Our target was bacterial thioredoxin, a small protein that reduces disulfide bonds in other proteins. The site was made mostly of loops, with an exposed tryptophan, a stretch of accessible backbone and charged residues on either side.

Here is the target's sequence: MSAININKNNFENEVLNSDKTVLLDFWASWCAPCRRVVPIVEEIADERRDIKVGKINVDEEPELANKFSIMSIPTLVVMKNGKIVQQVSGARPKNAILEML

And here is the 68-residue minibinder we started from: QNVMDVRVIGKRFDKELDAYVYVGYDRKDIPAVVIVKDDPDSITFKLYKAKNEKNRKRFEKYRKEIGV

Co-folded model of the target and the binder:
Amino acid sequence: MSAININKNNFENEVLNSDKTVLLDFWASWCAPCRRVVPIVEEIADERRDIKVGKINVDEEPELANKFSIMSIPTLVVMKNGKIVQQVSGARPKNAILEML
Amino acid sequence: QNVMDVRVIGKRFDKELDAYVYVGYDRKDIPAVVIVKDDPDSITFKLYKAKNEKNRKRFEKYRKEIGV
Repeated sequence: MSAININKNNFENEVLNSDKTVLLDFWASWCAPCRRVVPIVEEIADERRDIKVGKINVDEEPELANKFSIMSIPTLVVMKNGKIVQQVSGARPKNAILEML
Repeated sequence: QNVMDVRVIGKRFDKELDAYVYVGYDRKDIPAVVIVKDDPDSITFKLYKAKNEKNRKRFEKYRKEIGV
């Protein structure tokens, strides 16, 4: 399953009310290091059916970016039961992202 | 060009900040400054909307320095 585009209209249902671990990728089109992370989170979405993967475009979703205090991108957030478990900034290899789950 | 939902009208590199400074307006036409620092693995940014005197002065300073 591919990663879900998260916006203000689906954030509650897809993220806060998920019974799965949720991996979020905050990104923007002008962010070169973000483009290295997108294919990695899509691979994780395809291979890990036990988690949900979402992408949040900070230009389109400024309120969501503010809610998570996003001050650099890419930023990866792991959520469980509607709560932030881990939040890290910067591009990183797939194994490092998997260790956050 | 948009940066952090700001319609950019000008930019310059600021040597003291070691960062790019963008000036523009948000969707409500509120003046704004975005400071952007590029690193190999991330881009860090700070947004200053002209909703207080300090940020209004920040916008006017950079607008004049850029020439817009």

Every structure and every verdict on binding came from prediction, and none from measurement.

In the starting design, the binder's fourth strand paired with a target loop, I43 making a backbone hydrogen bond to target I73, and F45 another to target M71. Both side chains rested against target W30, as did binder V3 and M4, while binder D41 formed a salt bridge with target R36. This was our first baseline, meaning the best design so far, from which each variant was made. All mutations were in the binder.

We began with V3I and M4Y, a variant predicted to associate about as readily as the baseline. Isoleucine kept valine's contact with target W30. Tyrosine left that ring for target V58 and A65 and added a hydrogen bond to N66, an exchange with no apparent net benefit.

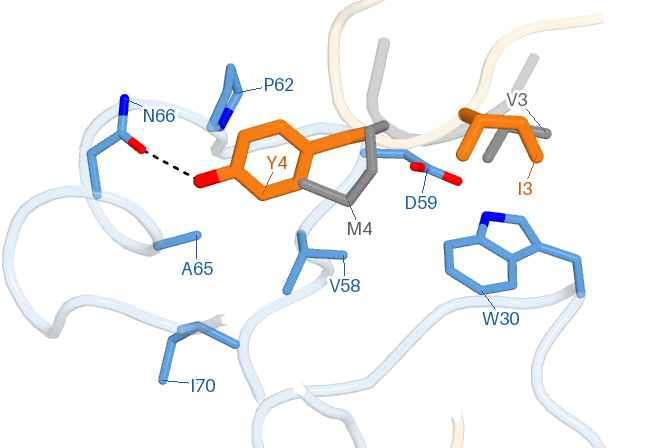
V3I and M4Y near target W30, V58, A65 and N66, with old side chains gray, new ones orange and target residues blue. Only one of the repeated predictions is pictured each time, with dashes for its possible hydrogen bonds; the text goes by what most predictions agree on, which may be fewer bonds.

The predicted effect of D39A was that binding got neither stronger nor weaker. On the binder's third strand, aspartate and alanine alike only grazed target P33, so there was probably little to lose.

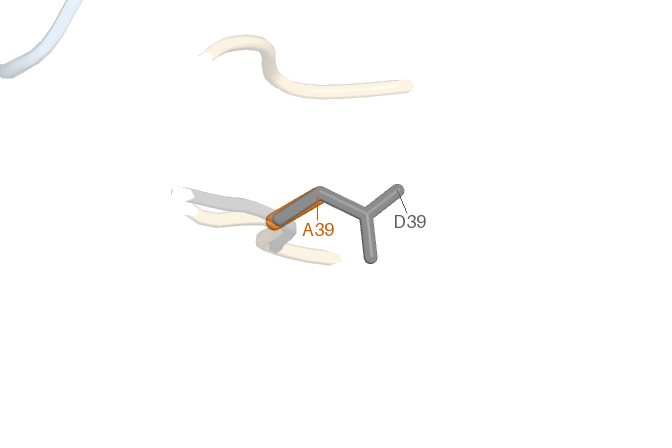
D39A, with no target residue near enough to be drawn.

With D41E and F45L, the predicted grip was looser than before. Glutamate kept the salt bridge to target R36 but stopped packing against A91. Leucine held on to target W30 and I73 while giving up the ring's packing against I70, M71 and S72. Either loss could have mattered.

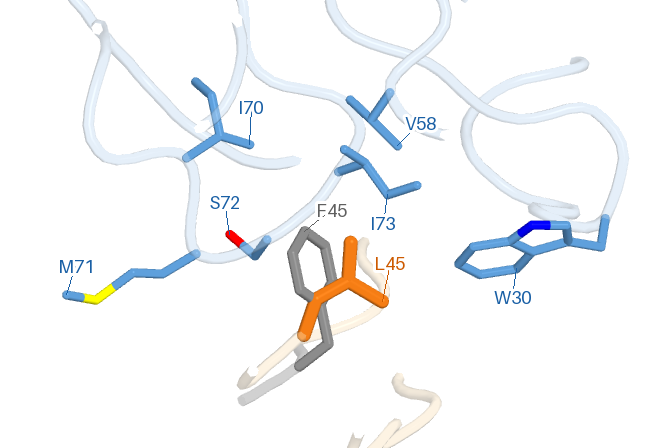
F45L among target W30, I70, M71, S72 and I73.

In the V3A variant, the modelled interaction was preserved. Alanine hardly reached target W30, and binder M4 lost its backbone hydrogen bond to target D59. Apparently neither contact from this loop was essential.

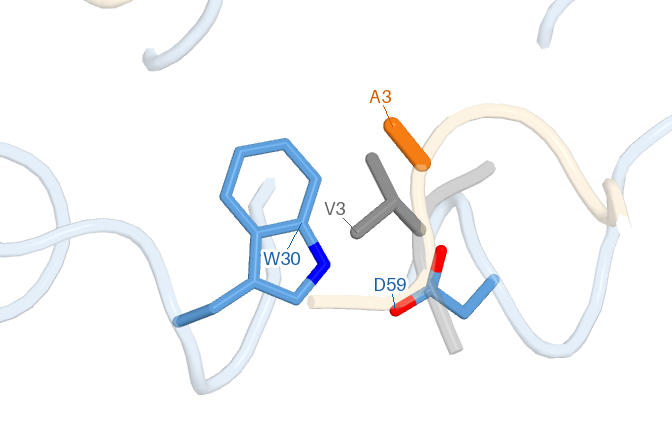
V3A beside target W30 and D59.

Our model estimated that T44R with F45L diminished binding. Arginine lay against target S72 as threonine had, while leucine again covered less of the target loop than phenylalanine. Being common to two variants predicted to be weaker made leucine the suspect, although it was never tried alone.

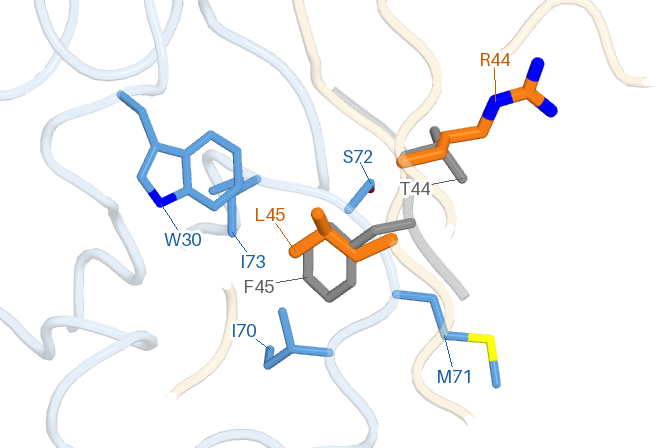
T44R and F45L with target W30, M71, S72 and I73.

The I43F and T44Y variant was predicted to associate far less readily. It could not be placed reliably on the target, leaving no new contacts to inspect. Isoleucine had nestled against target W30, C31 and P33, where an aromatic ring may not fit, but the tyrosine could also have contributed.

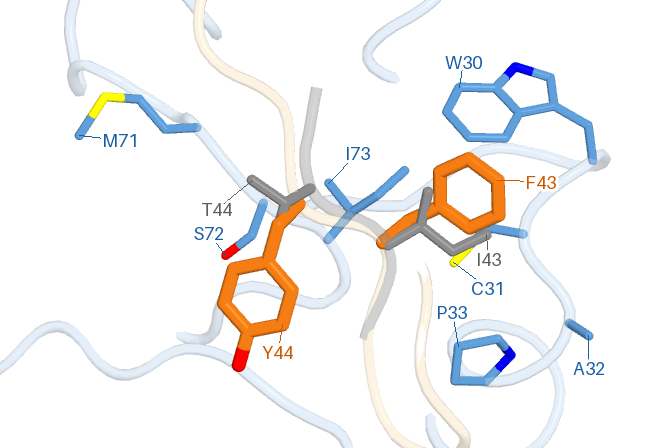
I43F and T44Y with target W30, C31, P33 and S72.

The predicted effect of D5G with I43V was stronger binding, and this became the baseline. Valine kept isoleucine's contacts with a smaller side chain. Glycine made a backbone hydrogen bond to target D59, which aspartate had only brushed. Binder M4 also reached target V58, and binder R27 engaged target P62 and the backbone of E60. Removing a negative charge beside an acidic loop may have helped, though we could not separate the two mutations.

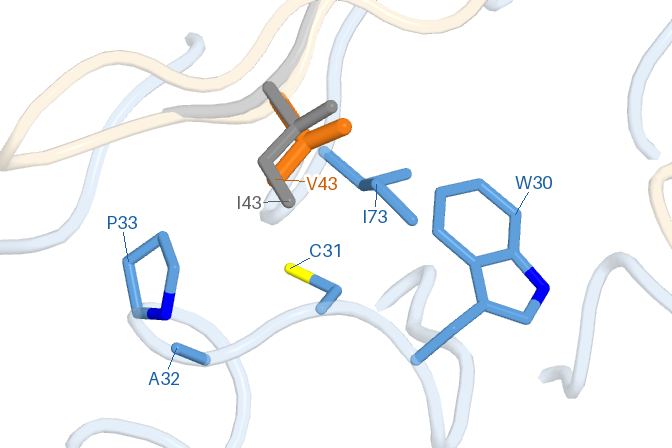
I43V with target W30, C31, P33 and I73.

With S42V and T44H, the computed grip was tighter, and both were carried forward. On the binder's fourth strand, two glancing contacts became packing contacts, valine against target G90 and histidine against S72. Valine's preference for strands may have helped too. Elsewhere, binder R27 gained a hydrogen bond to the backbone of target D59, while binder F45 came away from target W30.

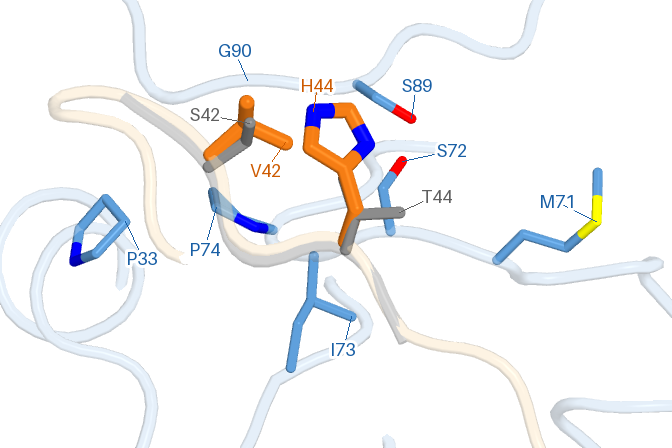
S42V and T44H near target S72, P74 and G90.

In the N2S and D41L variant, the predicted interaction was preserved, so the baseline stood. Serine, like asparagine, only skimmed target W30 and D59. Leucine lost the salt bridge to target R36 but kept the backbone hydrogen bond to A91. Either that bridge mattered little, or gains such as a new one between binder R27 and target E63 made up for it.

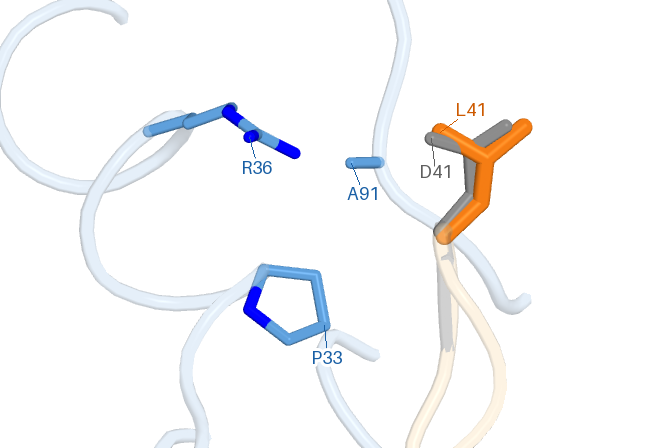
D41L beside target P33, R36 and A91.

Our model estimated that V43M with F45R greatly diminished binding, and it found no trustworthy arrangement for the complex. Methionine may have been too long for valine's place by target P33, and arginine brought a charge to a position that had faced the nonpolar I70 and I73 of the target.

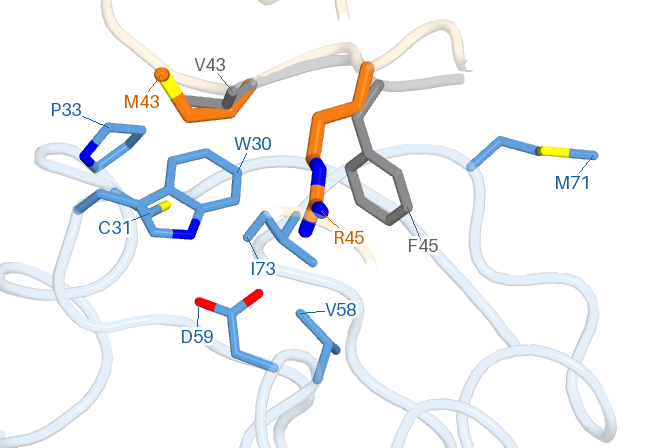
V43M and F45R with target W30, P33, M71 and I73.

The R27K variant was expected to associate about as readily as the baseline. From a binder loop, arginine had touched target P62 and hydrogen-bonded to the backbone of D59 and E60. Lysine made no lasting contact at all, which suggested that those interactions contributed little.

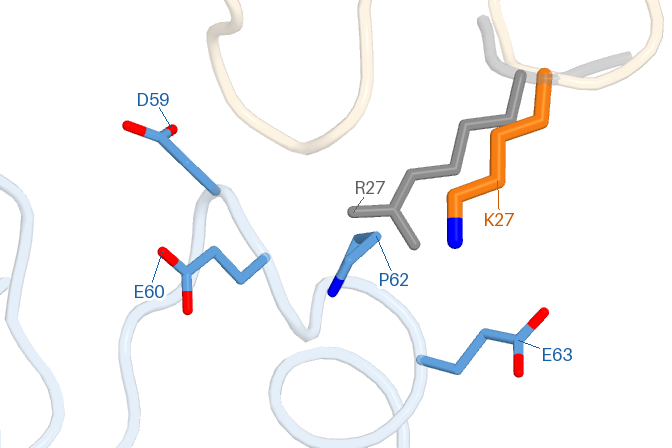
R27K near target D59, E60, P62 and E63.

The computed effect of F45I was much stronger binding, and it joined the baseline. Isoleucine restored packing against target W30 and kept both I73 and the backbone bond to M71, while shedding the ring's other contacts. Binder N2 gained a hydrogen bond to the backbone of target D59, and binder R27 a salt bridge to target E63.

Leucine, in an earlier background, had touched the same target residues, so those partners alone did not explain the gain. Perhaps isoleucine, which branches next to the backbone, better supported the strand and fitted more closely against the tryptophan.

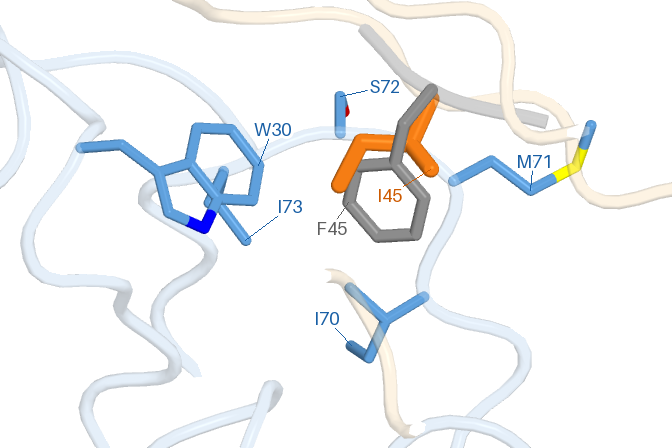
F45I among target W30, I70, M71, S72 and I73.

With M4R, the modelled grip was no tighter or looser, and methionine stayed. Arginine kept the contacts with target V58 and D59, reached A65, and hydrogen-bonded to N66 and the backbone of I70. These polar bonds may only have repaid the cost of shedding water.

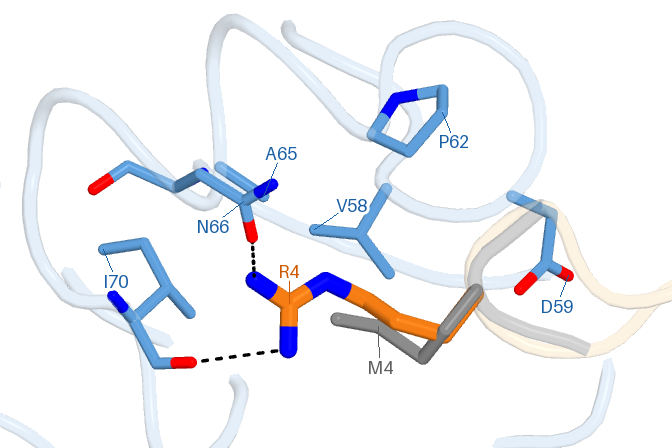
M4R with target V58, D59, A65, N66 and I70.

In the D41S and I45F variant, the predicted interaction was greatly weakened. Serine lost the salt bridge to target R36. Phenylalanine spread across the target loop again and still touched W30, while binder N2 lost its bond to target D59. Given what F45I had done alone, the returning ring was the likelier cause, despite its wider reach.

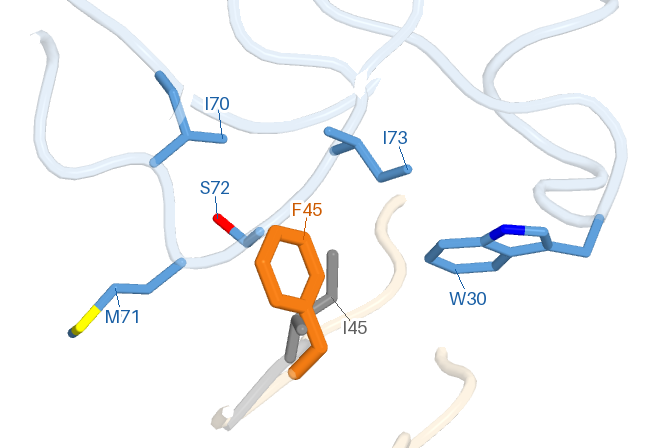
I45F among target W30, I70, M71, S72 and I73.

Our model estimated that N2Y with H44M sharply diminished binding. Tyrosine lost asparagine's packing and hydrogen bond with target D59, and binder R27 lost its bridge to target E63. At position 44, histidine by now only brushed target M71 and S72, as did methionine. The visible losses pointed toward position 2, without clearing methionine.

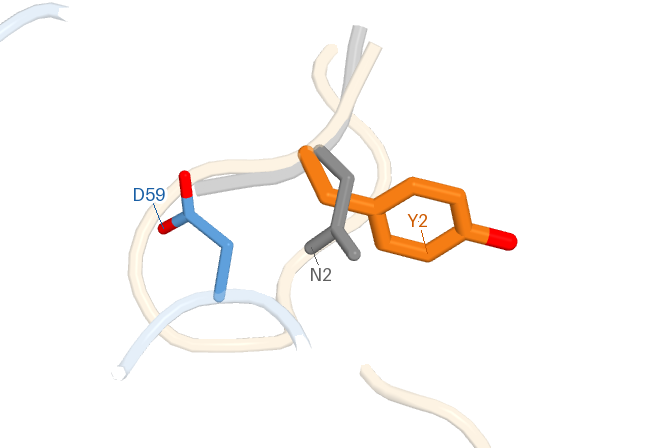
N2Y beside target D59.

The V3W variant was predicted to associate far less readily. Tryptophan lay against target W30, as valine had, but neighboring binder N2 lost its hydrogen bond to target D59. Since alanine and isoleucine had been tolerated earlier, the bulky ring may have displaced this binder loop.

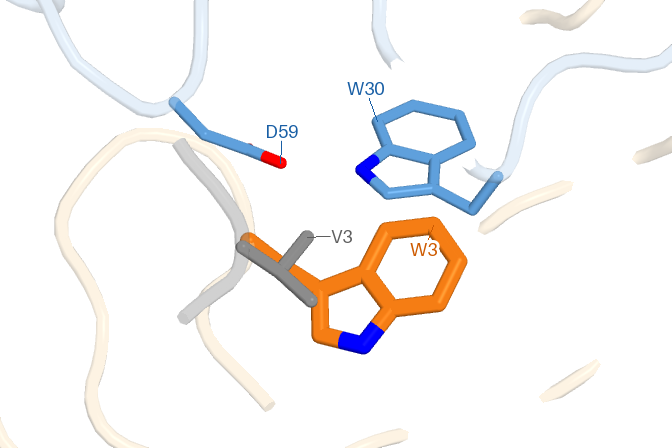
V3W beside target W30 and D59.

The predicted effect of H44E was weaker binding. Both side chains made only marginal contact with target M71 and S72, so the contacts offered no explanation.

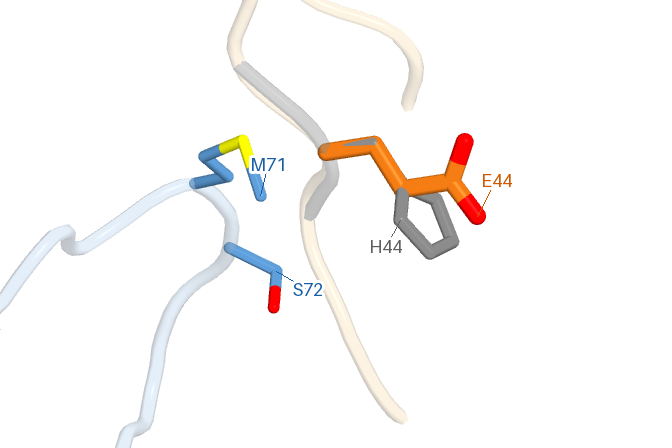
H44E near target M71 and S72.

The best design overall thus carried D5G, S42V, I43V, T44H and F45I, and was predicted to bind far better than the start, with a confidently modelled interface.

Here is its sequence: QNVMGVRVIGKRFDKELDAYVYVGYDRKDIPAVVIVKDDPDVVHIKLYKAKNEKNRKRFEKYRKEIGV

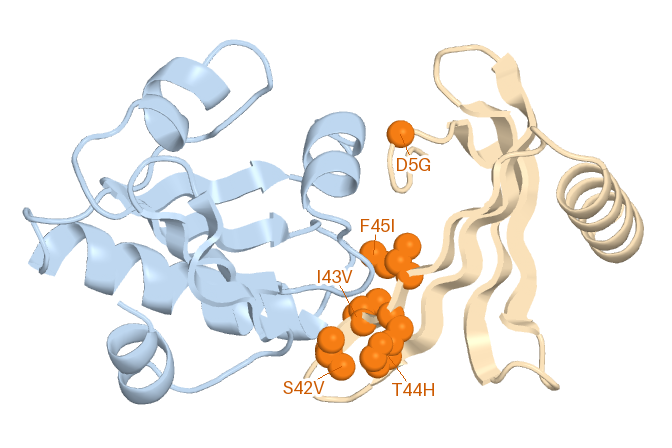
The whole final complex, with the target pale blue, the binder pale orange and side chains that differ from the start as orange spheres.

So what did this target want from a binder? The predictions favored a strand hydrogen-bonded to the backbone of target M71 and I73, presenting compact, branched, nonpolar side chains to W30. Isoleucine at binder position 45 had the clearest support. Valine at 43 and glycine at 5 were favored as a pair, as were valine at 42 and histidine at 44. Around that core, the preferred design kept asparagine at 2 against target D59, a modest side chain at 3 against target W30, and aspartate at 41 between target R36 and A91, though that charge appeared replaceable. Binder positions 4, 27 and 39 tolerated the substitutions tried.

The predictions argued against tryptophan at binder position 3, glutamate at 44 and phenylalanine in place of isoleucine at 45. Less certainly, because these came in pairs, they also disfavored tyrosine at 2, phenylalanine or methionine at 43, and leucine or arginine at 45. On the whole, they seemed to reward the shape of the side chains around the target's tryptophan more than additional contacts at the rim.